# Side-chain swaps in a nanobody against replication protein A

The target is a replication protein A 14 kDa subunit-like protein from Tenthredinoidea.

Target sequence: MIKKRINGQLVSQHIGDQIILLGSINKINPSGTSMELKTSDNMIITVSLSEPIDSHLEGYIEVHGTVQSKSSISCSNFVRFPNEMTEKFDSEQYNDLILLSNTLGSNKWKMSETNTIL

Starting nanobody, numbered sequentially along the chain: QVQLQESGGGLVQAGGSLRLSCAASGRTSELYAMGWFRQAPGKEREFVTAISLSDGDTNYADSVKGRFTISRDNAKNTAYLQMNSLKPEDTAVYYCAGVDEEDLTPFNFNIYWGQGTQVTVSS

The predicted pose of the binder on its target:
């Protein structure tokens, strides 16, 4: 199943869908079972986790999950990015890219192919 | 590199129609998608529509659904925007954009932009 990469404004259009959402960790609850993710378009999305995480985690992640509501996602997996990779992130251009590429399948995204198999 | 050139803008009365063209030149075989954004004076640039150059799938902003149609001619490396039932609210500079296939990742990607074409809809 090909998952679409979305930003915050697209979440409400994908309720029930499996998606990929890039964002920075805004905060994590003390038990590590949920987090607030700040999207590239500055929306706050609540992400529920099946297994607790370190409540001190920071930085950018891609959340793979199912959209539960207009502002919440049930996470099945996430990918962390090294700080060096994310230092010059251009959120406005990323948002434009998401909208332009919303018609593209996940097989066009090079990062997904690199993380799996050549 | 890819260069994008819009044409077809102008002045039209409300209820009228206009067709924009965006011709791509350069290394166009690497384009995956083309689309249109617009920016009215004093407002942020907003998405209008996009089309996949590989399979023809389209996406439209809610404000233009049913009135605007994007299409492509891959032989001419050109995308078209047919704008019908125009409203004064459609007045803006329209920018063509393109995305190439080079390392399409969240932290390393290229978007190519045209210089824009003015569309003015009088009431």
């Amino acid at each position: 199943m090909i998952k679409k990469r979305i930003n915050g404004q697209l979440v409400s259009q994908h309720i029930g869908d499996q998606i990929i959402l890039l964002g920075s960790i805004n905060k994590i609850n003390p038990s590590g079972t949920s987090m607030e993710l700040k999207t590239s378009d500055n929306m706050i999305i609540t992400v529920s986790l099946s297994e607790p995480i370190d409540s001190h985690l920071e930085g950018y992640i891609e959340v793979h999950g199912t959209v539960q509501s207009k502002s919440s996602i049930s996470c099945s997996n996430f990918v962390r990015f090294p700080n060096e990779m994310t230092e010059k992130f251009d959120s406005e251009q990323y948002n434009d890219l998401i909208l332009l590429s919303n018609t593209l399948g996940s097989n066009k995204w090079k990062m997904s192919e690199t993380n799996t198999i050549l | 590199q890819v260069q994008l050139q819009e044409s077809g803008g102008g002045l039209v009365q409300a209820g009228g129609s206009l067709r924009l063209s965006c011709a791509a030149s350069g290394r166009t075989s690497e384009l995956y998608a083309m689309g249109w954004f617009r920016q009215a004076p004093g407002k942020e640039r907003e998405f209008v529509t996009a089309i996949s150059l590989s399979d023809g799938d389209t996406n439209y902003a809610d404000s233009v659904k049913g009135r605007f149609t994007i299409s492509r001619d891959n032989a001419k490396n050109t995308a078209y925007l047919q704008m019908n039932s125009l409203k004064p609210e459609d007045t803006a500079v329209y920018y063509c954009a393109g995305v190439d296939e080079e390392d399409l990742t969240p932290f390393n990607f290229n978007i190519y932009w045209g210089q824009g074409t003015q569309v003015t809809v009088s009431s």

All structures and binding effects here are computed, and only experiments could confirm them.

1. What happens when Tyr32→Trp and Glu101→Ser are made together? The nanobody's Tyr32, in CDR1, rests against the target's Leu104 and Lys108, while its Glu101, in CDR3, has no lasting contact. The variant is predicted to bind better and becomes the baseline, the design that the next variant builds on. Trp32 keeps only Leu104, Ser101 stays off the target, and the nanobody's Asn59 now meets target Asn102. A broader ring or the removal of a charge could help, but neither swap can be credited alone.

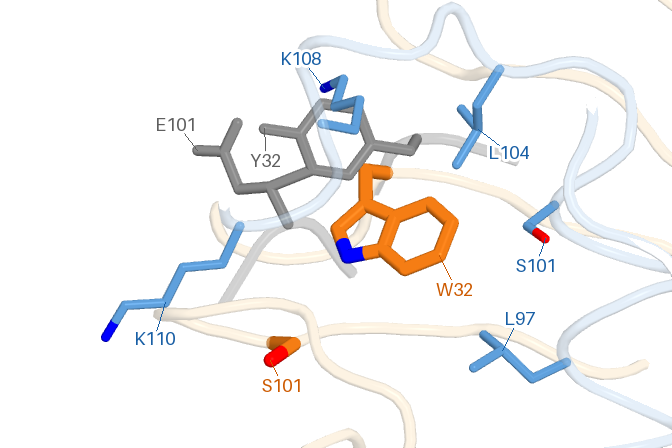
Tyr32→Trp and Glu101→Ser near target Leu104 and Lys108, with old side chains in gray, new ones in orange and target residues in blue. Dashes in these pictures mark polar contacts in a single prediction; some don't hold up in repeat predictions, and the text doesn't count them.

2. What does Pro106→Gly do to CDR3? The proline sits against the target's Leu22, Tyr94 and Trp109. The variant is expected to be a much weaker binder. Glycine only grazes the target, and the nanobody's nearby Leu104 loses both its contact with target Lys108 and its backbone hydrogen bond to Lys110. Proline probably fills a hydrophobic spot and stiffens the loop, and glycine can do neither.

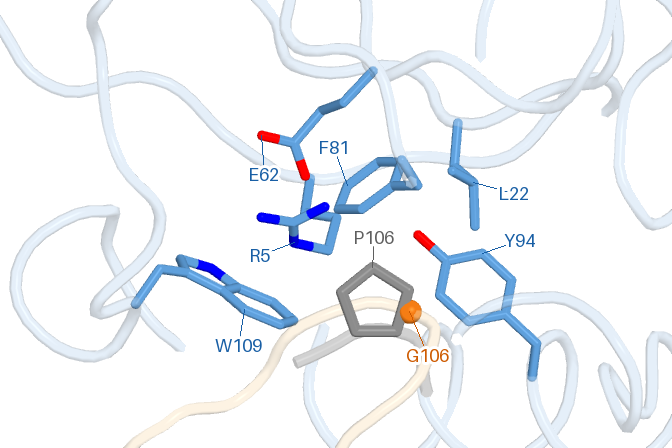
Pro106→Gly with target Leu22, Tyr94 and Trp109.

3. How does Ile111→Leu fare? This CDR3 isoleucine lies along a target helix, touching Gln93, Asp96, Leu97 and Leu100. Predicted binding is about the same, so the baseline stands. Leucine retains only Gln93, while the nanobody's framework residue Phe37 picks up target Leu99. A hydrophobic side chain of equal size seems an adequate substitute, even with less direct contact.

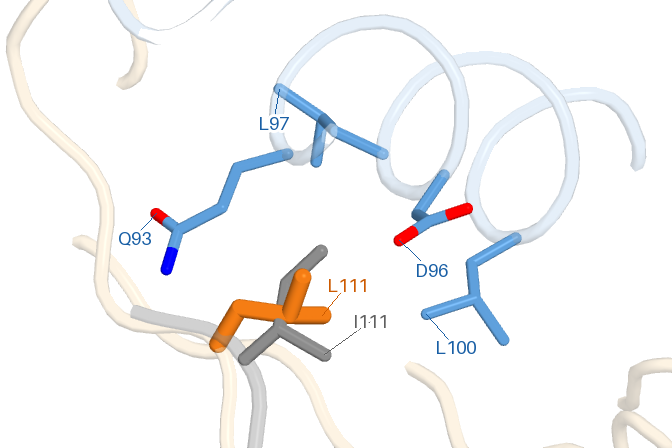
Ile111→Leu with target Gln93, Asp96, Leu97 and Leu100.

4. What about Ile111→Val? This swap trims a carbon from the same isoleucine, which spans the target's helix from Gln93 to Leu100. The variant is predicted to bind far worse. Valine reaches only Gln93, and the nanobody's Leu104 loses target Leu97, although its Asp55 gains a salt bridge to Lys108. Valine may be too short to fill the space, but leucine kept the same lone partner, so direct contacts do not explain the gap between them.

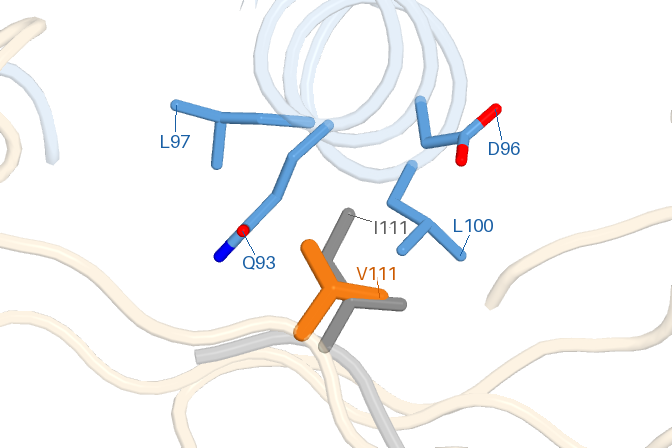
Ile111→Val with target Gln93, Asp96, Leu97 and Leu100.

5. How does Asp57→Glu play out in CDR2? The aspartate leans on the target's Thr103. This variant is expected to bind about as well as the baseline, and it is not kept. Glutamate has the same charge on a longer side chain and only brushes Thr103, which suggests that this contact contributes little.

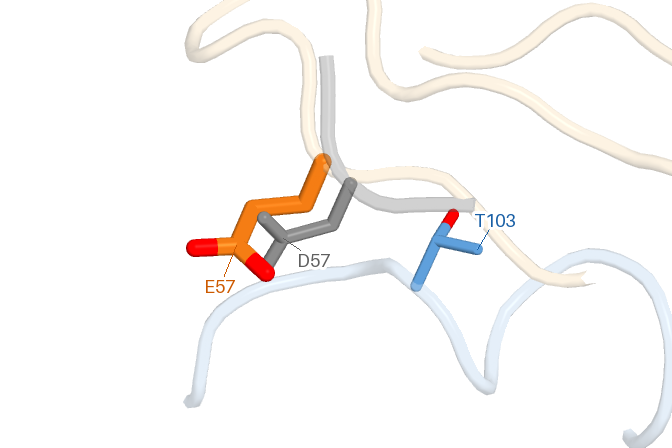
Asp57→Glu beside target Thr103.

6. What follows from Leu104→Arg in the nanobody's CDR3? The leucine contacts the target's Leu97, Lys108 and Trp109, and its backbone hydrogen-bonds to that of Lys110. The result is expected to be a weaker binder. Arginine makes only glancing contact with Trp109 and Lys110, the hydrogen bond disappears, and the nanobody's Thr105 also loses Lys110. A long, positive side chain probably sits poorly between hydrophobic residues and lysines.

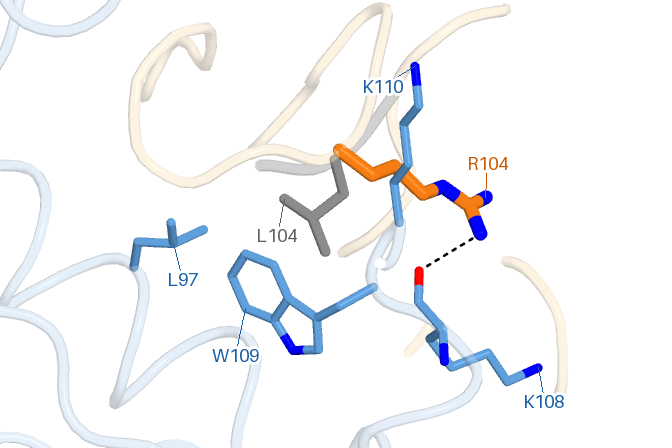
The nanobody's Leu104→Arg with target Leu97, Lys108, Trp109 and Lys110.

7. Where does Ile111→Met lead? The baseline's isoleucine again starts out against target Gln93, Asp96, Leu97 and Leu100. The prediction shows no real change in binding, and isoleucine stays. Methionine holds on to all of these except Leu97, while the nanobody's Ala97 loses target Leu100. Together with the leucine and valine variants, this suggests that the position accepts several hydrophobic shapes, provided they are larger than valine.

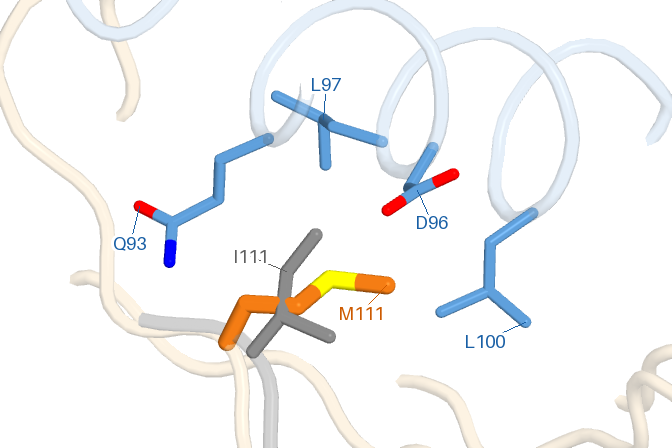
Ile111→Met with target Gln93, Asp96, Leu97 and Leu100.

8. What is the effect of Asp103→Asn? This CDR3 aspartate lies against the target's Lys110 and forms a salt bridge with it. The variant is predicted to bind much as the baseline does, and the swap is set aside. Asparagine, similar in shape but neutral, gives up the bridge and merely skims Lys108 and Lys110. Salt bridges exposed to water often add little net stability, which may be the case here.

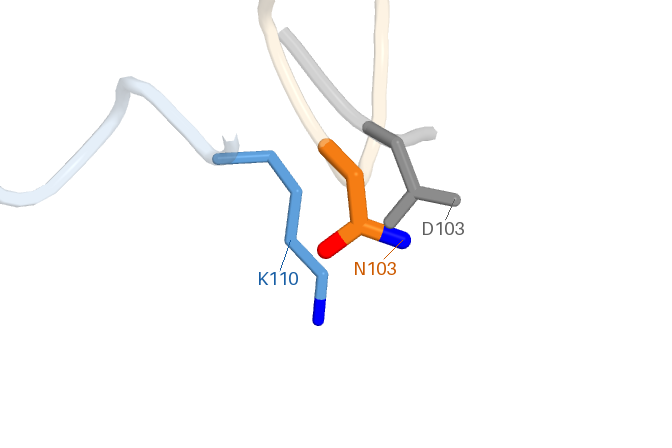
Asp103→Asn beside target Lys110.

9. What comes of Thr58→Ala? In CDR2, this threonine has only a faint contact with the target's Thr103. Expected binding is essentially unchanged, and so is the baseline. Alanine makes the same faint contact, so the threonine's hydroxyl and methyl groups appear to do little for the interface.

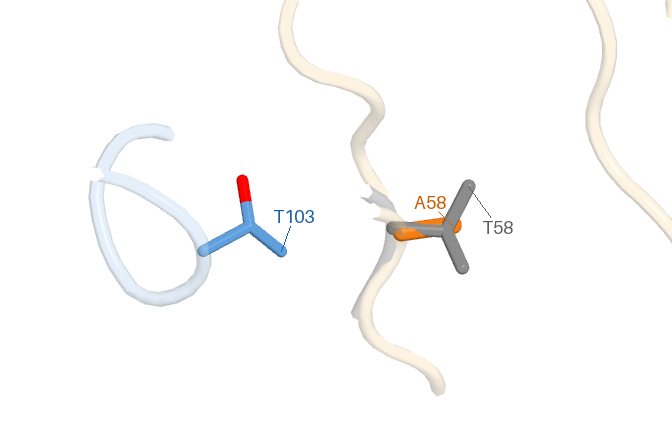
Thr58→Ala beside target Thr103.

10. How does the nanobody respond to Leu104→Val? Its leucine touches target Leu97, Lys108 and Trp109 and makes the backbone hydrogen bond to Lys110. Predicted binding is on a par with the baseline, which keeps its leucine. Valine gives up Leu97 but holds Lys108 and Trp109, preserves the hydrogen bond and adds another to the backbone of Lys108. A compact hydrophobic residue seems to let the two backbones stay paired, perhaps offsetting the shorter reach.

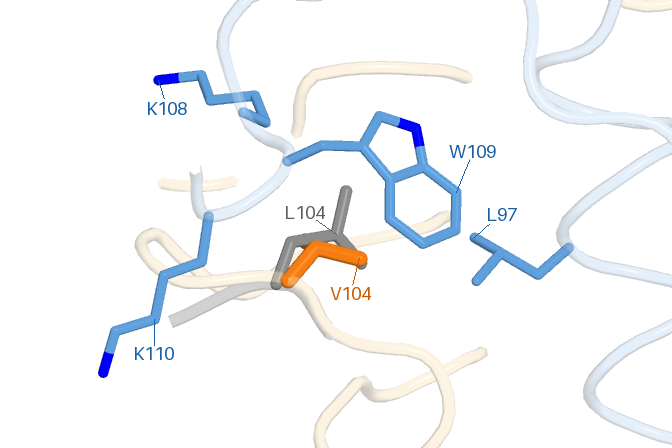
The nanobody's Leu104→Val with target Leu97, Lys108, Trp109 and Lys110.

11. What do Ser52→Ile and Phe109→Asp do as a pair? Ser52, in CDR2, lightly touches the target's Thr103 and Leu104, while Phe109, in CDR3, nestles against Gln93, Tyr94 and Leu97. This variant is predicted to bind far worse. It cannot be placed reliably on the target, so there are no new contacts to read. Putting a charge where an aromatic ring met a largely hydrophobic surface is a plausible cause, but the bulkier Ile52 could also contribute.

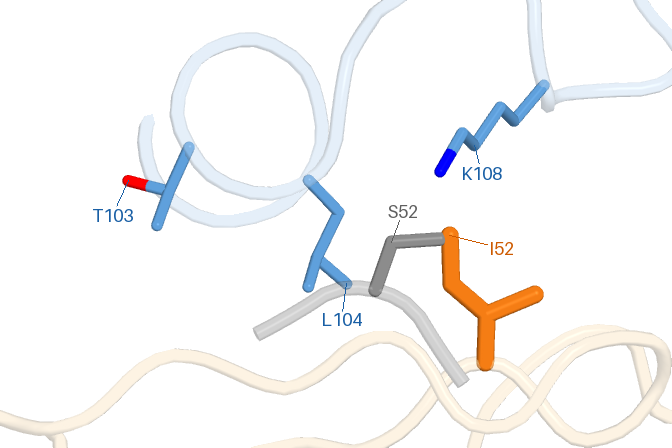
Ser52→Ile with target Thr103, Leu104 and Lys108.

12. And Leu104→Tyr in the nanobody? A ring now replaces the leucine that contacts target Leu97, Lys108 and Trp109 and bonds through its backbone to Lys110. The variant is predicted to bind worse. Tyrosine still meets Lys108 and Trp109, but Leu97 and the hydrogen bond are gone, and the nanobody's Thr105 and Pro106 lose Lys110 and Trp109, respectively. Valine also lost Leu97, with no apparent cost, so the likelier problem is that large side chains such as tyrosine and arginine disrupt the backbone pairing.

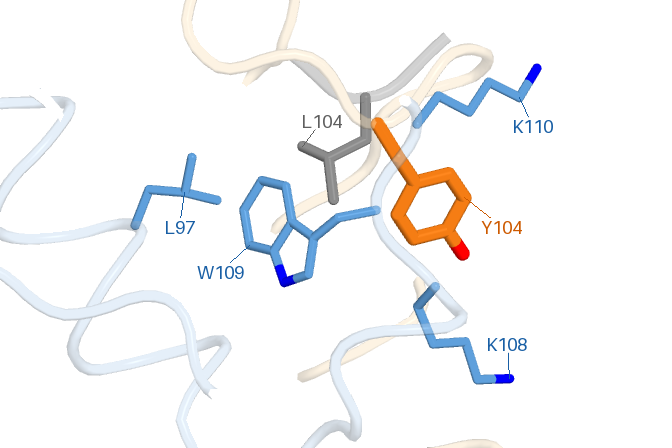
The nanobody's Leu104→Tyr with target Leu97, Lys108, Trp109 and Lys110.

13. What does Phe109→Leu do by itself? The CDR3 phenylalanine covers the target's Gln93, Tyr94 and Leu97. A much weaker binder is expected. Leucine keeps Gln93 and Tyr94 but misses Leu97, and the nanobody's Leu104 loses Lys108 and its backbone bond to Lys110, though Ser54 gains a hydrogen bond to target Lys108. Being hydrophobic is apparently not enough here, and the ring's size and flat face may help seat the whole loop.

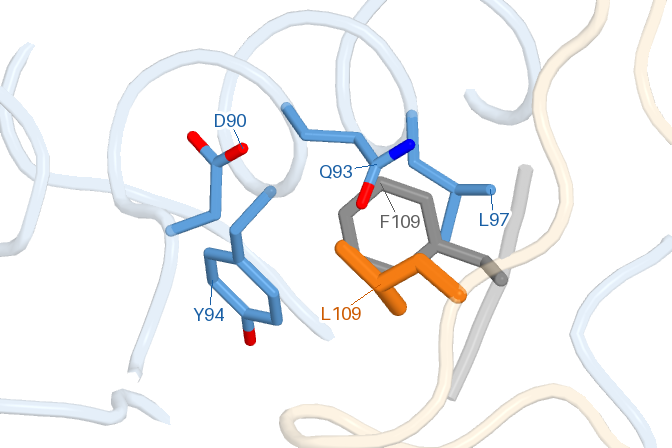
Phe109→Leu with target Gln93, Tyr94 and Leu97.

14. How do Ser54→Trp and Pro106→His behave together? Ser54, in CDR2, just grazes the target's Lys108, and Pro106, in CDR3, fits against Leu22, Tyr94 and Trp109. The pair is predicted to bind far worse, and no dependable model of the complex emerges. The glycine variant makes the loss of proline a suspect, since histidine also frees the backbone and is larger and more polar besides. The effect of the bulky tryptophan cannot be separated out, however.

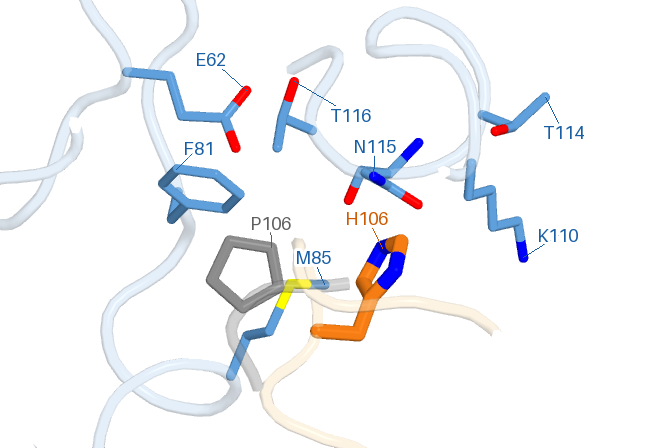
Pro106→His, laid onto the baseline's pose, with target Glu62, Phe81, Met85 and Lys110.

15. What changes with Ala33→Ile? This small CDR1 residue scarcely reaches the target's Leu100. The variant is expected to be a stronger binder and takes over as the baseline. Isoleucine settles against the target's Leu100, Ser101 and Leu104. The nanobody's Phe47 also gains Leu100, and its Asp57 takes up target Leu104 as Trp32 lets go of it. The larger hydrophobic side chain probably fills space that alanine left open beside the target's leucines.

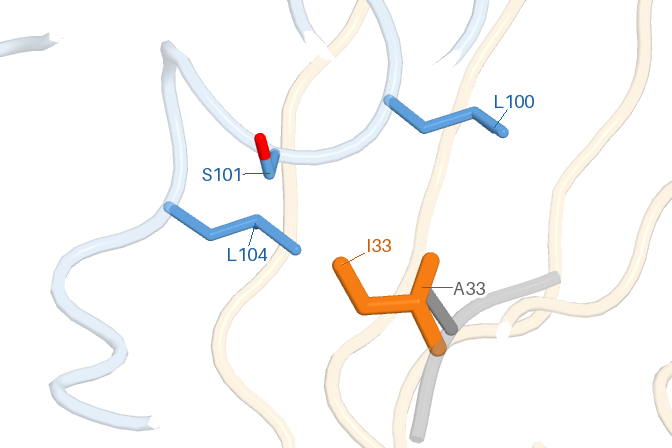
Ala33→Ile with target Leu100, Ser101 and Leu104.

16. What does Ile111→Leu do with Ile33 in place? In this baseline, Ile111 touches the target's Gln93, Asp96 and Leu97. This time the variant is predicted to bind better, and the swap is kept. Leucine contacts Gln93 and Asp96, while the nanobody's Asn59 forms hydrogen bonds to target Asn102 and the backbone of Leu99, and its Val99 loses target Leu100. Leucine's own contacts do not explain the gain, which may come from a small shift in how the nanobody sits. The same swap made no difference earlier, so its value appears to depend on Ile33.

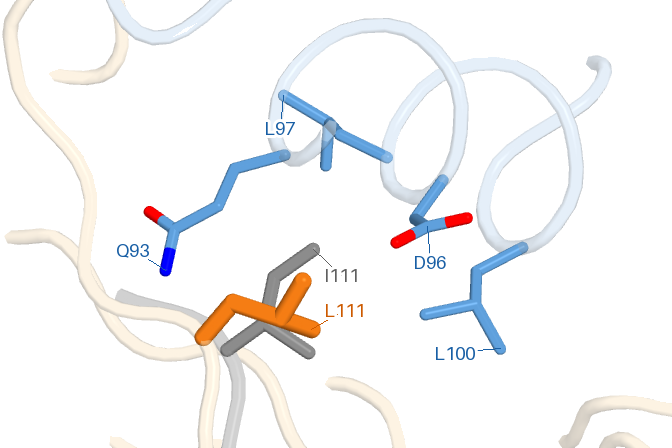
Ile111→Leu in the Ile33 design, with target Gln93, Asp96, Leu97 and Leu100.

That last variant is the best design overall. It carries Tyr32→Trp, Ala33→Ile, Glu101→Ser and Ile111→Leu, has a confidently modelled interface, and is predicted to bind far better than the starting nanobody.

Final sequence: QVQLQESGGGLVQAGGSLRLSCAASGRTSELWIMGWFRQAPGKEREFVTAISLSDGDTNYADSVKGRFTISRDNAKNTAYLQMNSLKPEDTAVYYCAGVDSEDLTPFNFNLYWGQGTQVTVSS

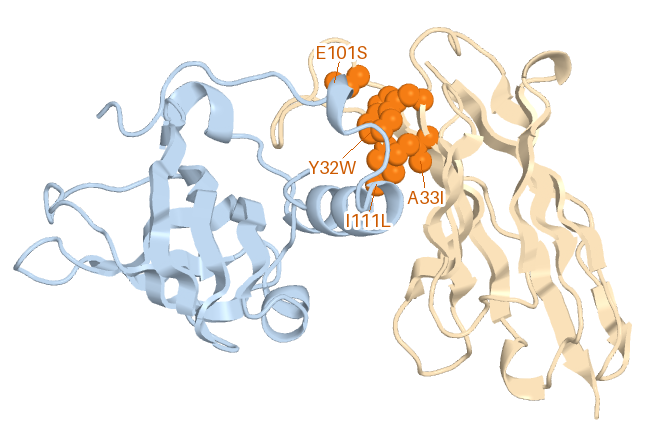
The final complex, with the target in pale blue, the nanobody in pale orange and the side chains that differ from the start as orange spheres.

So what does this target want from a binder? The predictions favor hydrophobic cover for its helix around Leu97, Leu99 and Leu100. The nanobody supplies this through Ile33, whose extra bulk helps, along with Phe37, Phe47, Ala50, Ala97 and Val99, while its Arg45 pairs with target Asp96. Position 111 favors a hydrophobic residue larger than valine, with leucine preferred once Ile33 is present. Trp32 and Ser101 are favored as a pair.

In CDR3, the predictions favor proline at 106, against target Leu22, Tyr94 and Trp109, and phenylalanine at 109, against Gln93, Tyr94 and Leu97. Phe107 sits in a largely aromatic patch that includes target Tyr60, Phe81 and Phe89, although it was never varied. The nanobody's position 104 suits leucine or valine, which preserve the backbone hydrogen bond to target Lys110. Its positions 57, 58 and 103 tolerate the modest swaps tried.

The changes to avoid, going by these predictions, are replacing Pro106, removing the ring at 109, shrinking 111 to valine, and putting a large charged or aromatic side chain at the nanobody's position 104.